Mutations in a nanobody modelled against a SWIM-type domain-containing protein

The site on this SWIM-type domain-containing protein from Frigoriglobus tundricola mixed aromatic side chains with acidic and basic ones. A binder therefore had to cover nonpolar surface without burying unpaired charges. Nothing was assayed, and all structures and outcomes were computed.

Target sequence: MSATFTGVLPARKSSKHSAIQWRPVTDDTHVAGVLTIHTDRASVAYTVSEFPTDWPGRGFLLAKETAGTEPESERYSVFCAAAGPWGDTCDCKGFTYKATCKHVDAVRALVGNAWL

Starting nanobody (VHH): QVQLQESGGGLVEAGGSLRLSCLGSGLISSFARMGWFRQAPGKEREFVASIRVRGDSTNYADSVKGRFTISRDNAKNTVYLQMSSLKPEDTAVYYCAGLGLRLRSVWGQGTQVTVSS

The predicted pose of the binder on its target:
């Protein structure tokens, strides 16, 4: 059974309202579901996988469903630190520069709603 | 690969201060975050503090907020933990760690901190 959940991300100074869609996958031991992030400029879908980390928290791999010829540049590792959003990280360019990004915000929304 | 080496541990009286240092054998800018963890005898390793290597964002465990300060000096390739108002409950082996891409961690060997009452 597949369901779709929807949510809205916090507004940021550099972006307008963002929305997410989450479609859980229950028959794959590695992929937890598909996350779609909608912004003013684009809608991008990612497969989301969880994997263990040594640091207290949860680690996720977001891979674009339509990855091009450079698959590693189309994947982002997101760390959600235990006990809240402090200490979170993403290896995308936006997070590297601004210490915030849509990927962290989206995964936090999924975790906060217990969809992950 | 980058190796991490802690220093600055020792014996200190309750209420005292210590500064721990974590020196990298290679550029610590290769980590997204660096941090300090500790493990007391018979307990699980617990998070103490972390810092973004490219910025000033810091995080602390509730048990150390207001007493411990994490900082970095990229020119010296070093991360510090300034500990003050130490309590016997802070007695542990303190580990420096770096969180790299794809969430691979590098750990130091640890330095003992003992707080006497």
């Amino acid at each position: 059974m597949s369901a779709t959940f929807t949510g809205v991300l916090p507004a940021r100074k550099s972006s307008k309202h963002s929305a997410i869609q989450w479609r859980p996958v229950t028959d794959d031991t590695h992929v937890a579901g598909v996350l779609t992030i909608h912004t003013d400029r684009a809608s991008v879908a990612y497969t989301v996988s969880e994997f263990p980390t040594d640091w207290p928290g949860r680690g996720f791999l977001l891979a674009k469903e339509t990855a091009g010829t450079e698959p590693e540049s189309e994947r982002y590792s997101v760390f959600c630190a235990a006990a809240g959003p402090w200490g979170d990280t993403c290896d995308c360019k936006g997070f590297t520069y601004k210490a915030t990004c849509k990927h962290v915000d989206a995964v936090r929304a999924l975790v906060g709603n217990a969809w992950l | 690969q980058v190796q991490l080496q802690e220093s600055g541990g020792g014996l200190v009286e309750a209420g005292g201060s210590l500064r721990l240092s974590c020196l990298g054998s290679g550029l610590i800018s290769s980590f997204a975050r660096m941090g300090w963890f500790r493990q007391a005898p018979g307990k699980e390793r617990e998070f103490v503090a972390s810092i973004r290597v490219r910025g000033d964002s810091t995080n602390y465990a509730d048990s150390v907020k207001g007493r411990f300060t994490i900082s970095r000096d990229n020119a010296k390739n070093t991360v510090y933990l300034q500990m003050s108002s130490l309590k016997p409950e802070d007695t542990a082996v303190y580990y420096c760690a770096g969180l790299g891409l794809r969430l691979r961690s590098v750990w130091g060997q640890g330095t003992q901190v003992t707080v006497s009452s």

Residues were numbered sequentially along each chain, without an antibody numbering scheme. Each variant was made from the best design so far, termed the template, and compared with it.

(1) Taken together, binder Ala97 to Lys and Gly98 to Ser appeared to disfavor predicted binding. Both original CDR3 residues had grazed target Trp55, and the variant could not be placed reliably. Larger side chains may have crowded this region, but the two effects were not separated.

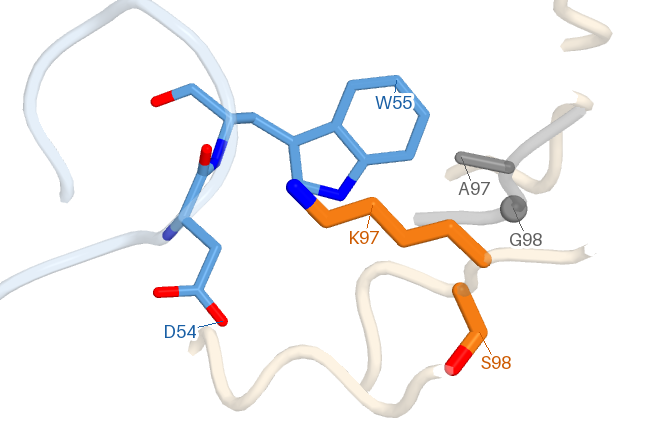
Ala97 to Lys and Gly98 to Ser near target Asp54 and Trp55, with old side chains gray, new ones orange and target residues blue. Only one of the repeated predictions is pictured each time, with dashes for its possible hydrogen bonds; the text counts only contacts that most of the models share.

(2) After binder Leu101 to Asn and Leu103 to Glu, predicted affinity was lower than the template's. Leu101 had only brushed target Asp91, whereas Leu103 had rested on target Phe51 and Phe79. No dependable binding mode emerged. A carboxylate would suit those rings poorly, although Asn101 may also have contributed.

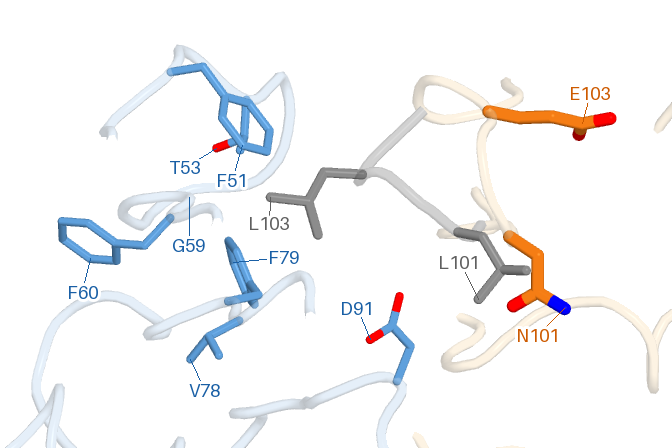
Leu101 to Asn and Leu103 to Glu, overlaid on the earlier design's pose, near target Phe51, Phe79 and Asp91.

(3) Binder Ala97 to Met tended to worsen modelled binding. Alanine had lightly touched target Trp55, and the methionine variant had no well-defined position on the target. Since methionine is uncharged, bulk alone may have been enough to disturb this spot.

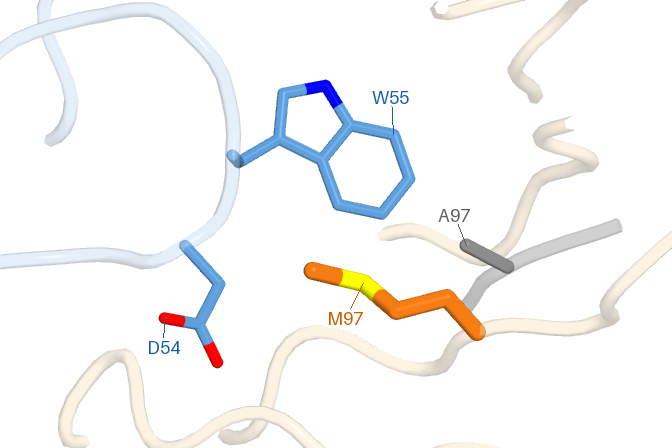
Ala97 to Met near target Asp54 and Trp55.

(4) The binder was modified through Ser50 to Thr and Leu103 to Ile, and its predicted affinity fell. Ser50 had lain against target Trp55, and Leu103 against target Phe51 and Phe79. The new complex was too uncertain to interpret. Both mutations introduced branching next to the backbone, which either position may have tolerated poorly.

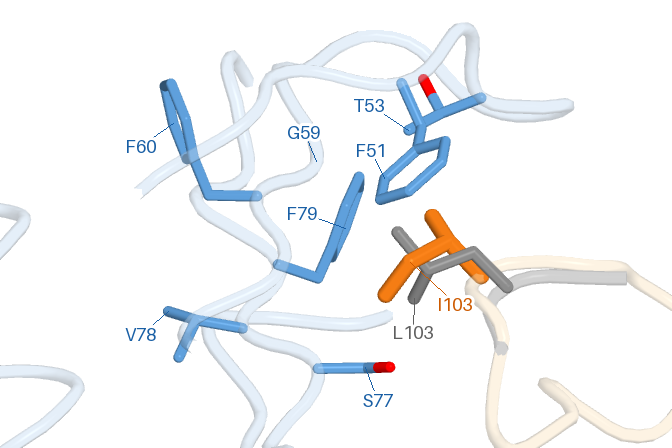
Leu103 to Ile near target Phe51, Ser77 and Phe79.

(5) Applied to the template, binder Ser57 to Asp favored predicted binding. This CDR2 serine had made no lasting contact, while aspartate just reached target Trp86 and Ala99. Binder Arg33 gained a hydrogen bond to the backbone of target Trp86, and binder Trp107 left target Asp54. The benefit was possibly indirect, with the carboxylate steadying an arginine-rich loop. The variant became the template.

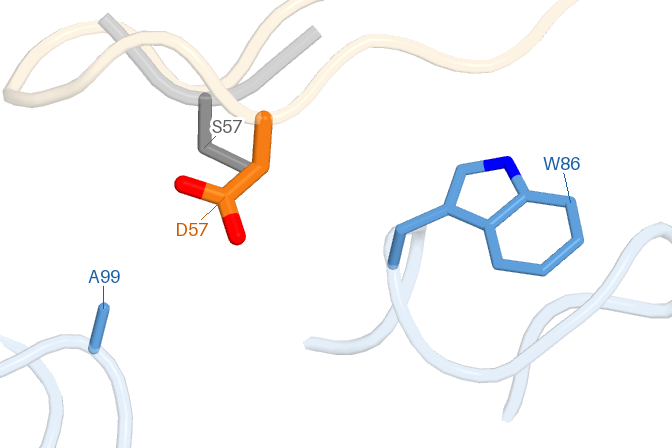
Ser57 to Asp near target Trp86 and Ala99.

(6) For binder Asn59 to Ile, the prediction was much better binding. Asparagine had lain against target Trp86 and Gly87, whereas isoleucine met target Ala83, a natural nonpolar partner. Binder Arg52 gained hydrogen bonds to the backbone of target Trp86 and Asp88, and binder Trp107 returned to target Asp54. Binder Arg33 lost its contacts with target Trp55, Trp86 and Gly87. The gain probably reflected this wider rearrangement as well as the new packing. Ile59 was carried forward.

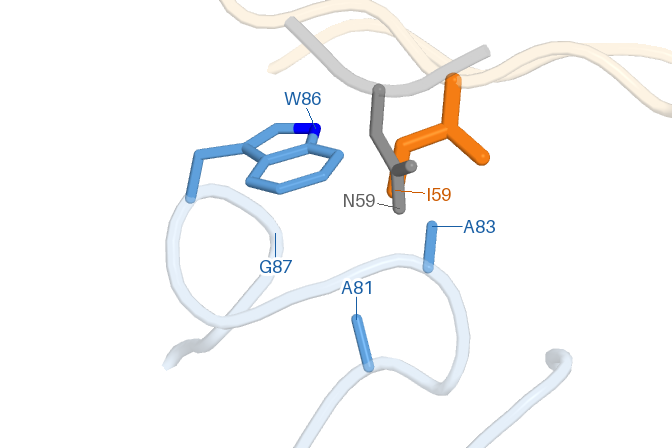
Asn59 to Ile near target Ala83, Trp86 and Gly87.

(7) As a pair, binder Arg33 to Met and Arg54 to Ile appeared to favor computed binding. In CDR1, Arg33 had touched target Thr89, while methionine reached target Trp55 and Phe79. In CDR2, Arg54 had grazed target Thr96, while isoleucine settled on target Thr96, Tyr97 and Ala99. Binder Arg52 shifted from target Phe95 toward Trp86, Gly87 and Thr89, and binder Leu99 left target Phe79. Nonpolar side chains plausibly suited these aromatic patches better than charged ones, though neither mutation was tested alone. Both entered the template.

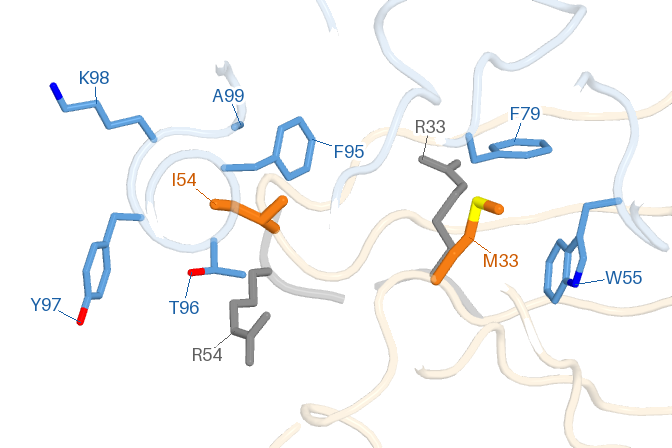
Arg33 to Met and Arg54 to Ile near target Trp55, Phe79, Thr96, Tyr97 and Ala99.

(8) After binder Leu99 to Val, the model showed a large loss in affinity relative to the template. Both side chains sat against target Trp55, so the contacts did not explain the result. The shorter valine may have filled the space less well.

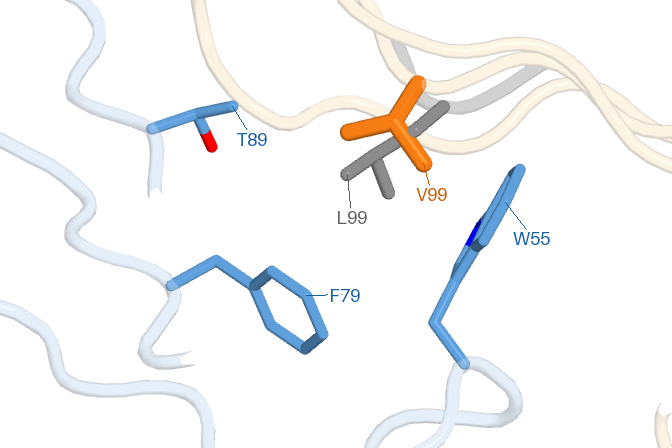
Leu99 to Val near target Trp55, Phe79 and Thr89.

(9) Binder Leu101 to Gln tended to leave predicted binding alone. Leucine had rested on target Asp91, glutamine found no steady partner, and the salt bridge between binder Arg102 and target Glu72 disappeared. Neither contact seemed essential. The template was kept.

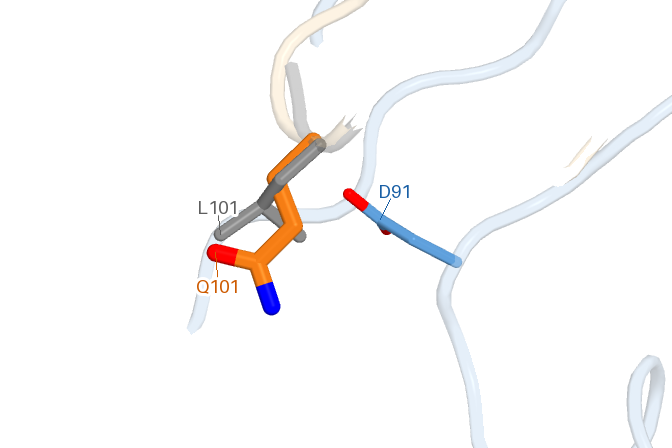
Leu101 to Gln near target Asp91.

(10) The binder was altered through Ile59 to Leu and Leu103 to Ile, and its modelled affinity fell sharply. Leu59 kept target Ala83 but lost the contact isoleucine had made with target Trp86. Ile103 retained target Phe51, Ser77 and Phe79, trading target Gly59 for Thr53 and Val78. Because each mutation exchanged isomers, shape was the likely cause, at one position or both.

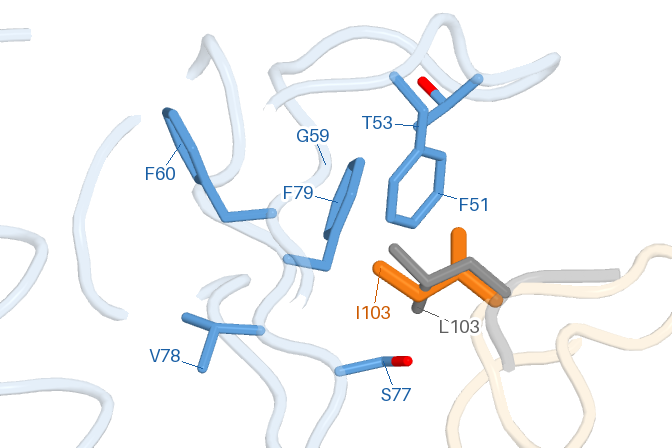
Leu103 to Ile near target Phe51, Thr53, Gly59, Ser77, Val78 and Phe79.

(11) Applied to the template, binder Ala97 to Gly was predicted to be binding-neutral. Packing against target Trp55 dwindled to a light touch, and binder Arg102 again lost its bridge to target Glu72. Position 97 thus seemed to tolerate shrinking better than enlargement. Alanine was retained.

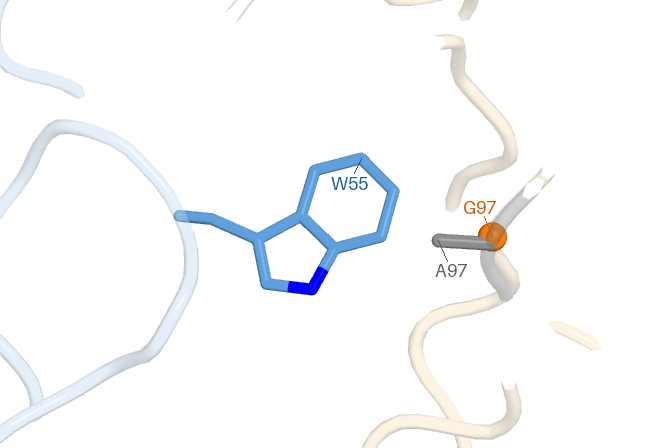
Ala97 to Gly near target Trp55.

(12) For binder Arg102 to Pro, the model indicated worse binding. Arginine had paired with target Glu72 while lying near the like charge of target Arg75. Proline only skimmed target Ser77, and binder Ile54 gained contact with target Phe95. Since neutral variants had also lost the salt bridge, proline's constraint on the CDR3 backbone was a plausible cause.

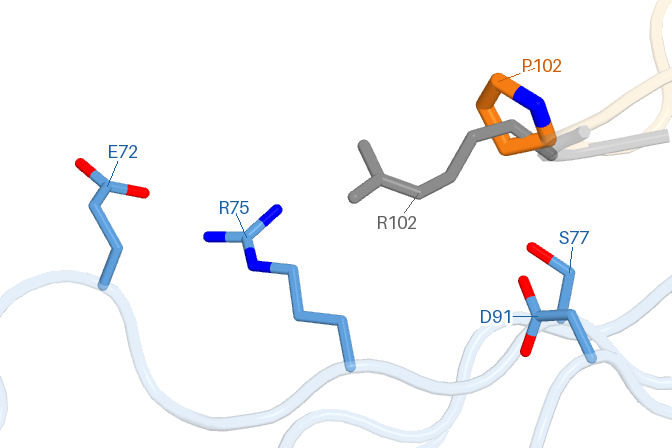
Arg102 to Pro near target Glu72, Arg75 and Ser77.

(13) Taken on its own, binder Met34 to Leu appeared to leave computed binding unchanged. Each residue made only marginal contact with target Trp55, consistent with a conservative exchange at a position that usually faces the nanobody core. Methionine was kept.

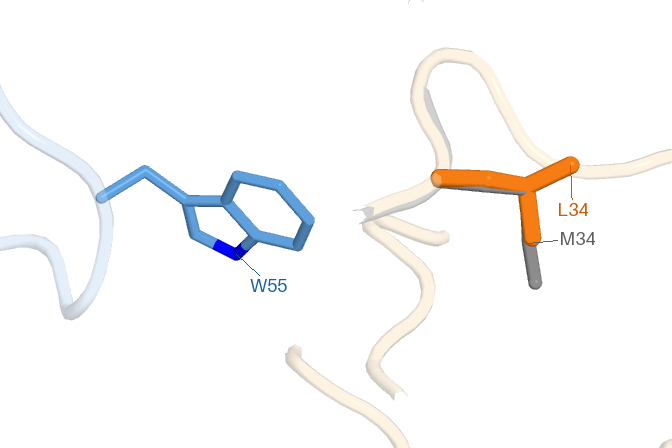
Met34 to Leu near target Trp55.

(14) After binder Leu101 to Ala and Leu103 to Val, predicted affinity lay far below the template's. Ala101 scarcely reached target Asp91, and Val103 exchanged target Gly59 for Thr53 while keeping Phe51, Ser77 and Phe79. Other contacts shifted, with binder Arg52 leaving target Thr89 and binder Ile54 leaving target Tyr97. The earlier tolerance of Gln101 pointed toward Val103 as the cause, without establishing it.

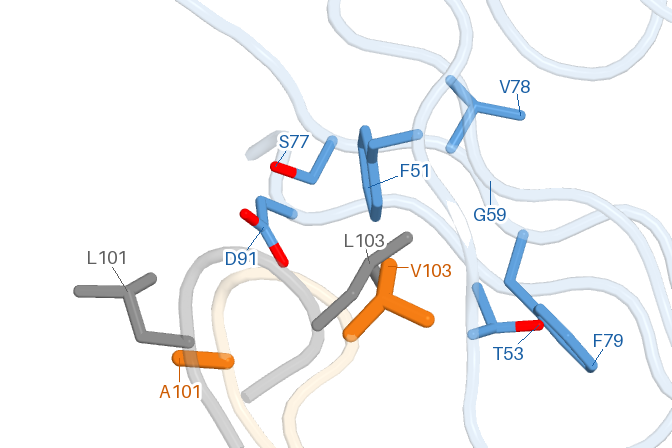
Leu101 to Ala and Leu103 to Val near target Phe51, Thr53, Phe79 and Asp91.

(15) Binder Gly35 to Ser tended to worsen predicted binding greatly. Glycine had lain just within reach of target Trp55, and the variant had no reliable docked arrangement. Even a small side chain may have taken space needed by the indole ring.

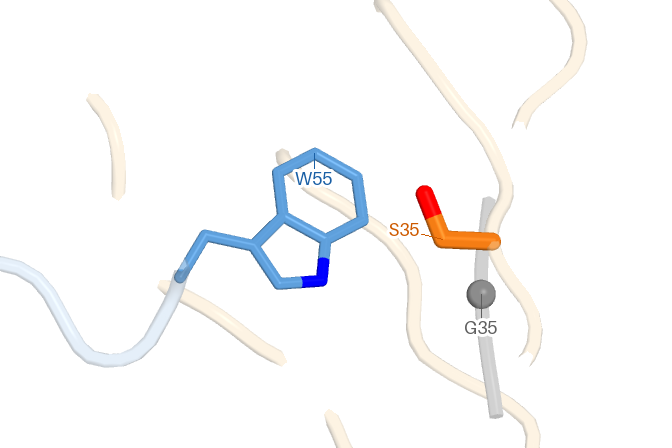
Gly35 to Ser near target Trp55.

(16) The binder was changed through Ser105 to Tyr, and its computed affinity dropped steeply. Serine had formed hydrogen bonds with target Asp54 and Trp55. Tyrosine lay across target Thr53, Asp54 and Trp55 but hydrogen-bonded only to the Asp54 backbone, and binder Phe37 lost contact with that aspartate. The broader contact apparently did not compensate for the small hydroxyl's fit.

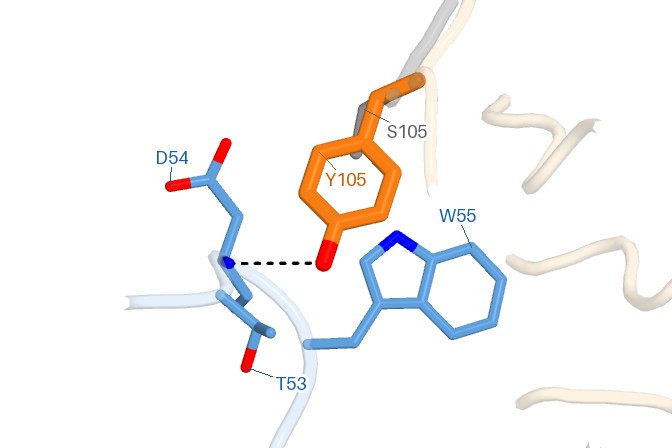
Ser105 to Tyr near target Thr53, Asp54 and Trp55.

(17) Applied to the template, binder Thr58 to Ser was neutral for modelled binding. Both residues only brushed target Trp86, suggesting that the methyl group contributed little. The bridge from binder Arg102 to target Glu72 was lost once more. Threonine was retained.

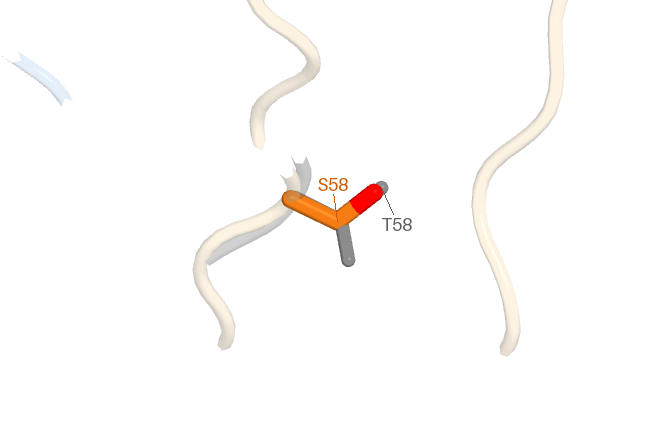
Thr58 to Ser, with no target residue close enough to be drawn.

(18) For binder Gly35 to Leu, the prediction was far worse binding. Glycine's slight contact with target Trp55 gave way to a complex that could not be modelled with confidence. The similar outcomes of polar serine and nonpolar leucine suggested a lack of room.

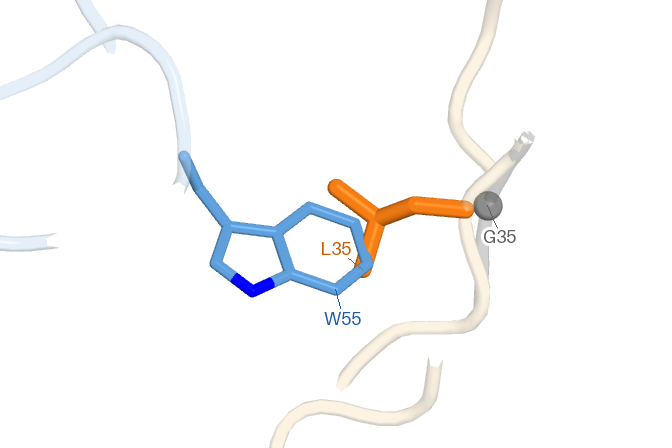
Gly35 to Leu, overlaid on the earlier design's pose, near target Trp55.

Variant 7 was the best design overall, carrying Arg33 to Met, Arg54 to Ile, Ser57 to Asp and Asn59 to Ile. Its interface was confidently modelled, and it was predicted to bind far better than the starting nanobody.

Final sequence: QVQLQESGGGLVEAGGSLRLSCLGSGLISSFAMMGWFRQAPGKEREFVASIRVIGDDTIYADSVKGRFTISRDNAKNTVYLQMSSLKPEDTAVYYCAGLGLRLRSVWGQGTQVTVSS

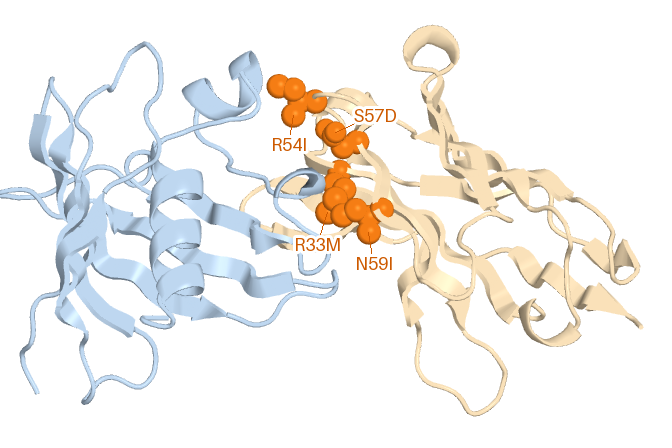
The whole final complex, with the target pale blue, the binder pale orange and side chains that differ from the start as orange spheres.

The predictions favored a binder that closely enclosed target Trp55, using nonpolar Met33, Phe37 and Leu99, small Ser50, glycine at 35, and alanine or glycine at 97. Binder Ser105 supplied hydrogen bonds to target Asp54 and Trp55. Leucine was preferred at binder position 103, against target Phe51 and Phe79, although every replacement there came with a second mutation.

In CDR2, the predictions favored Ile59 against target Ala83 and Trp86, with Asp57 nearby and Arg52 bonding to the backbone of target Trp86 and Asp88. Ile54, favored jointly with Met33, covered target Thr96, Tyr97 and Ala99. Binder positions 34, 58 and 101 tolerated the single substitutions tried. The changes to avoid, according to the predictions, were any side chain at 35, bulk at 97 or 105, valine at 99, proline at 102 and, less certainly, charge or branching next to the backbone at 103.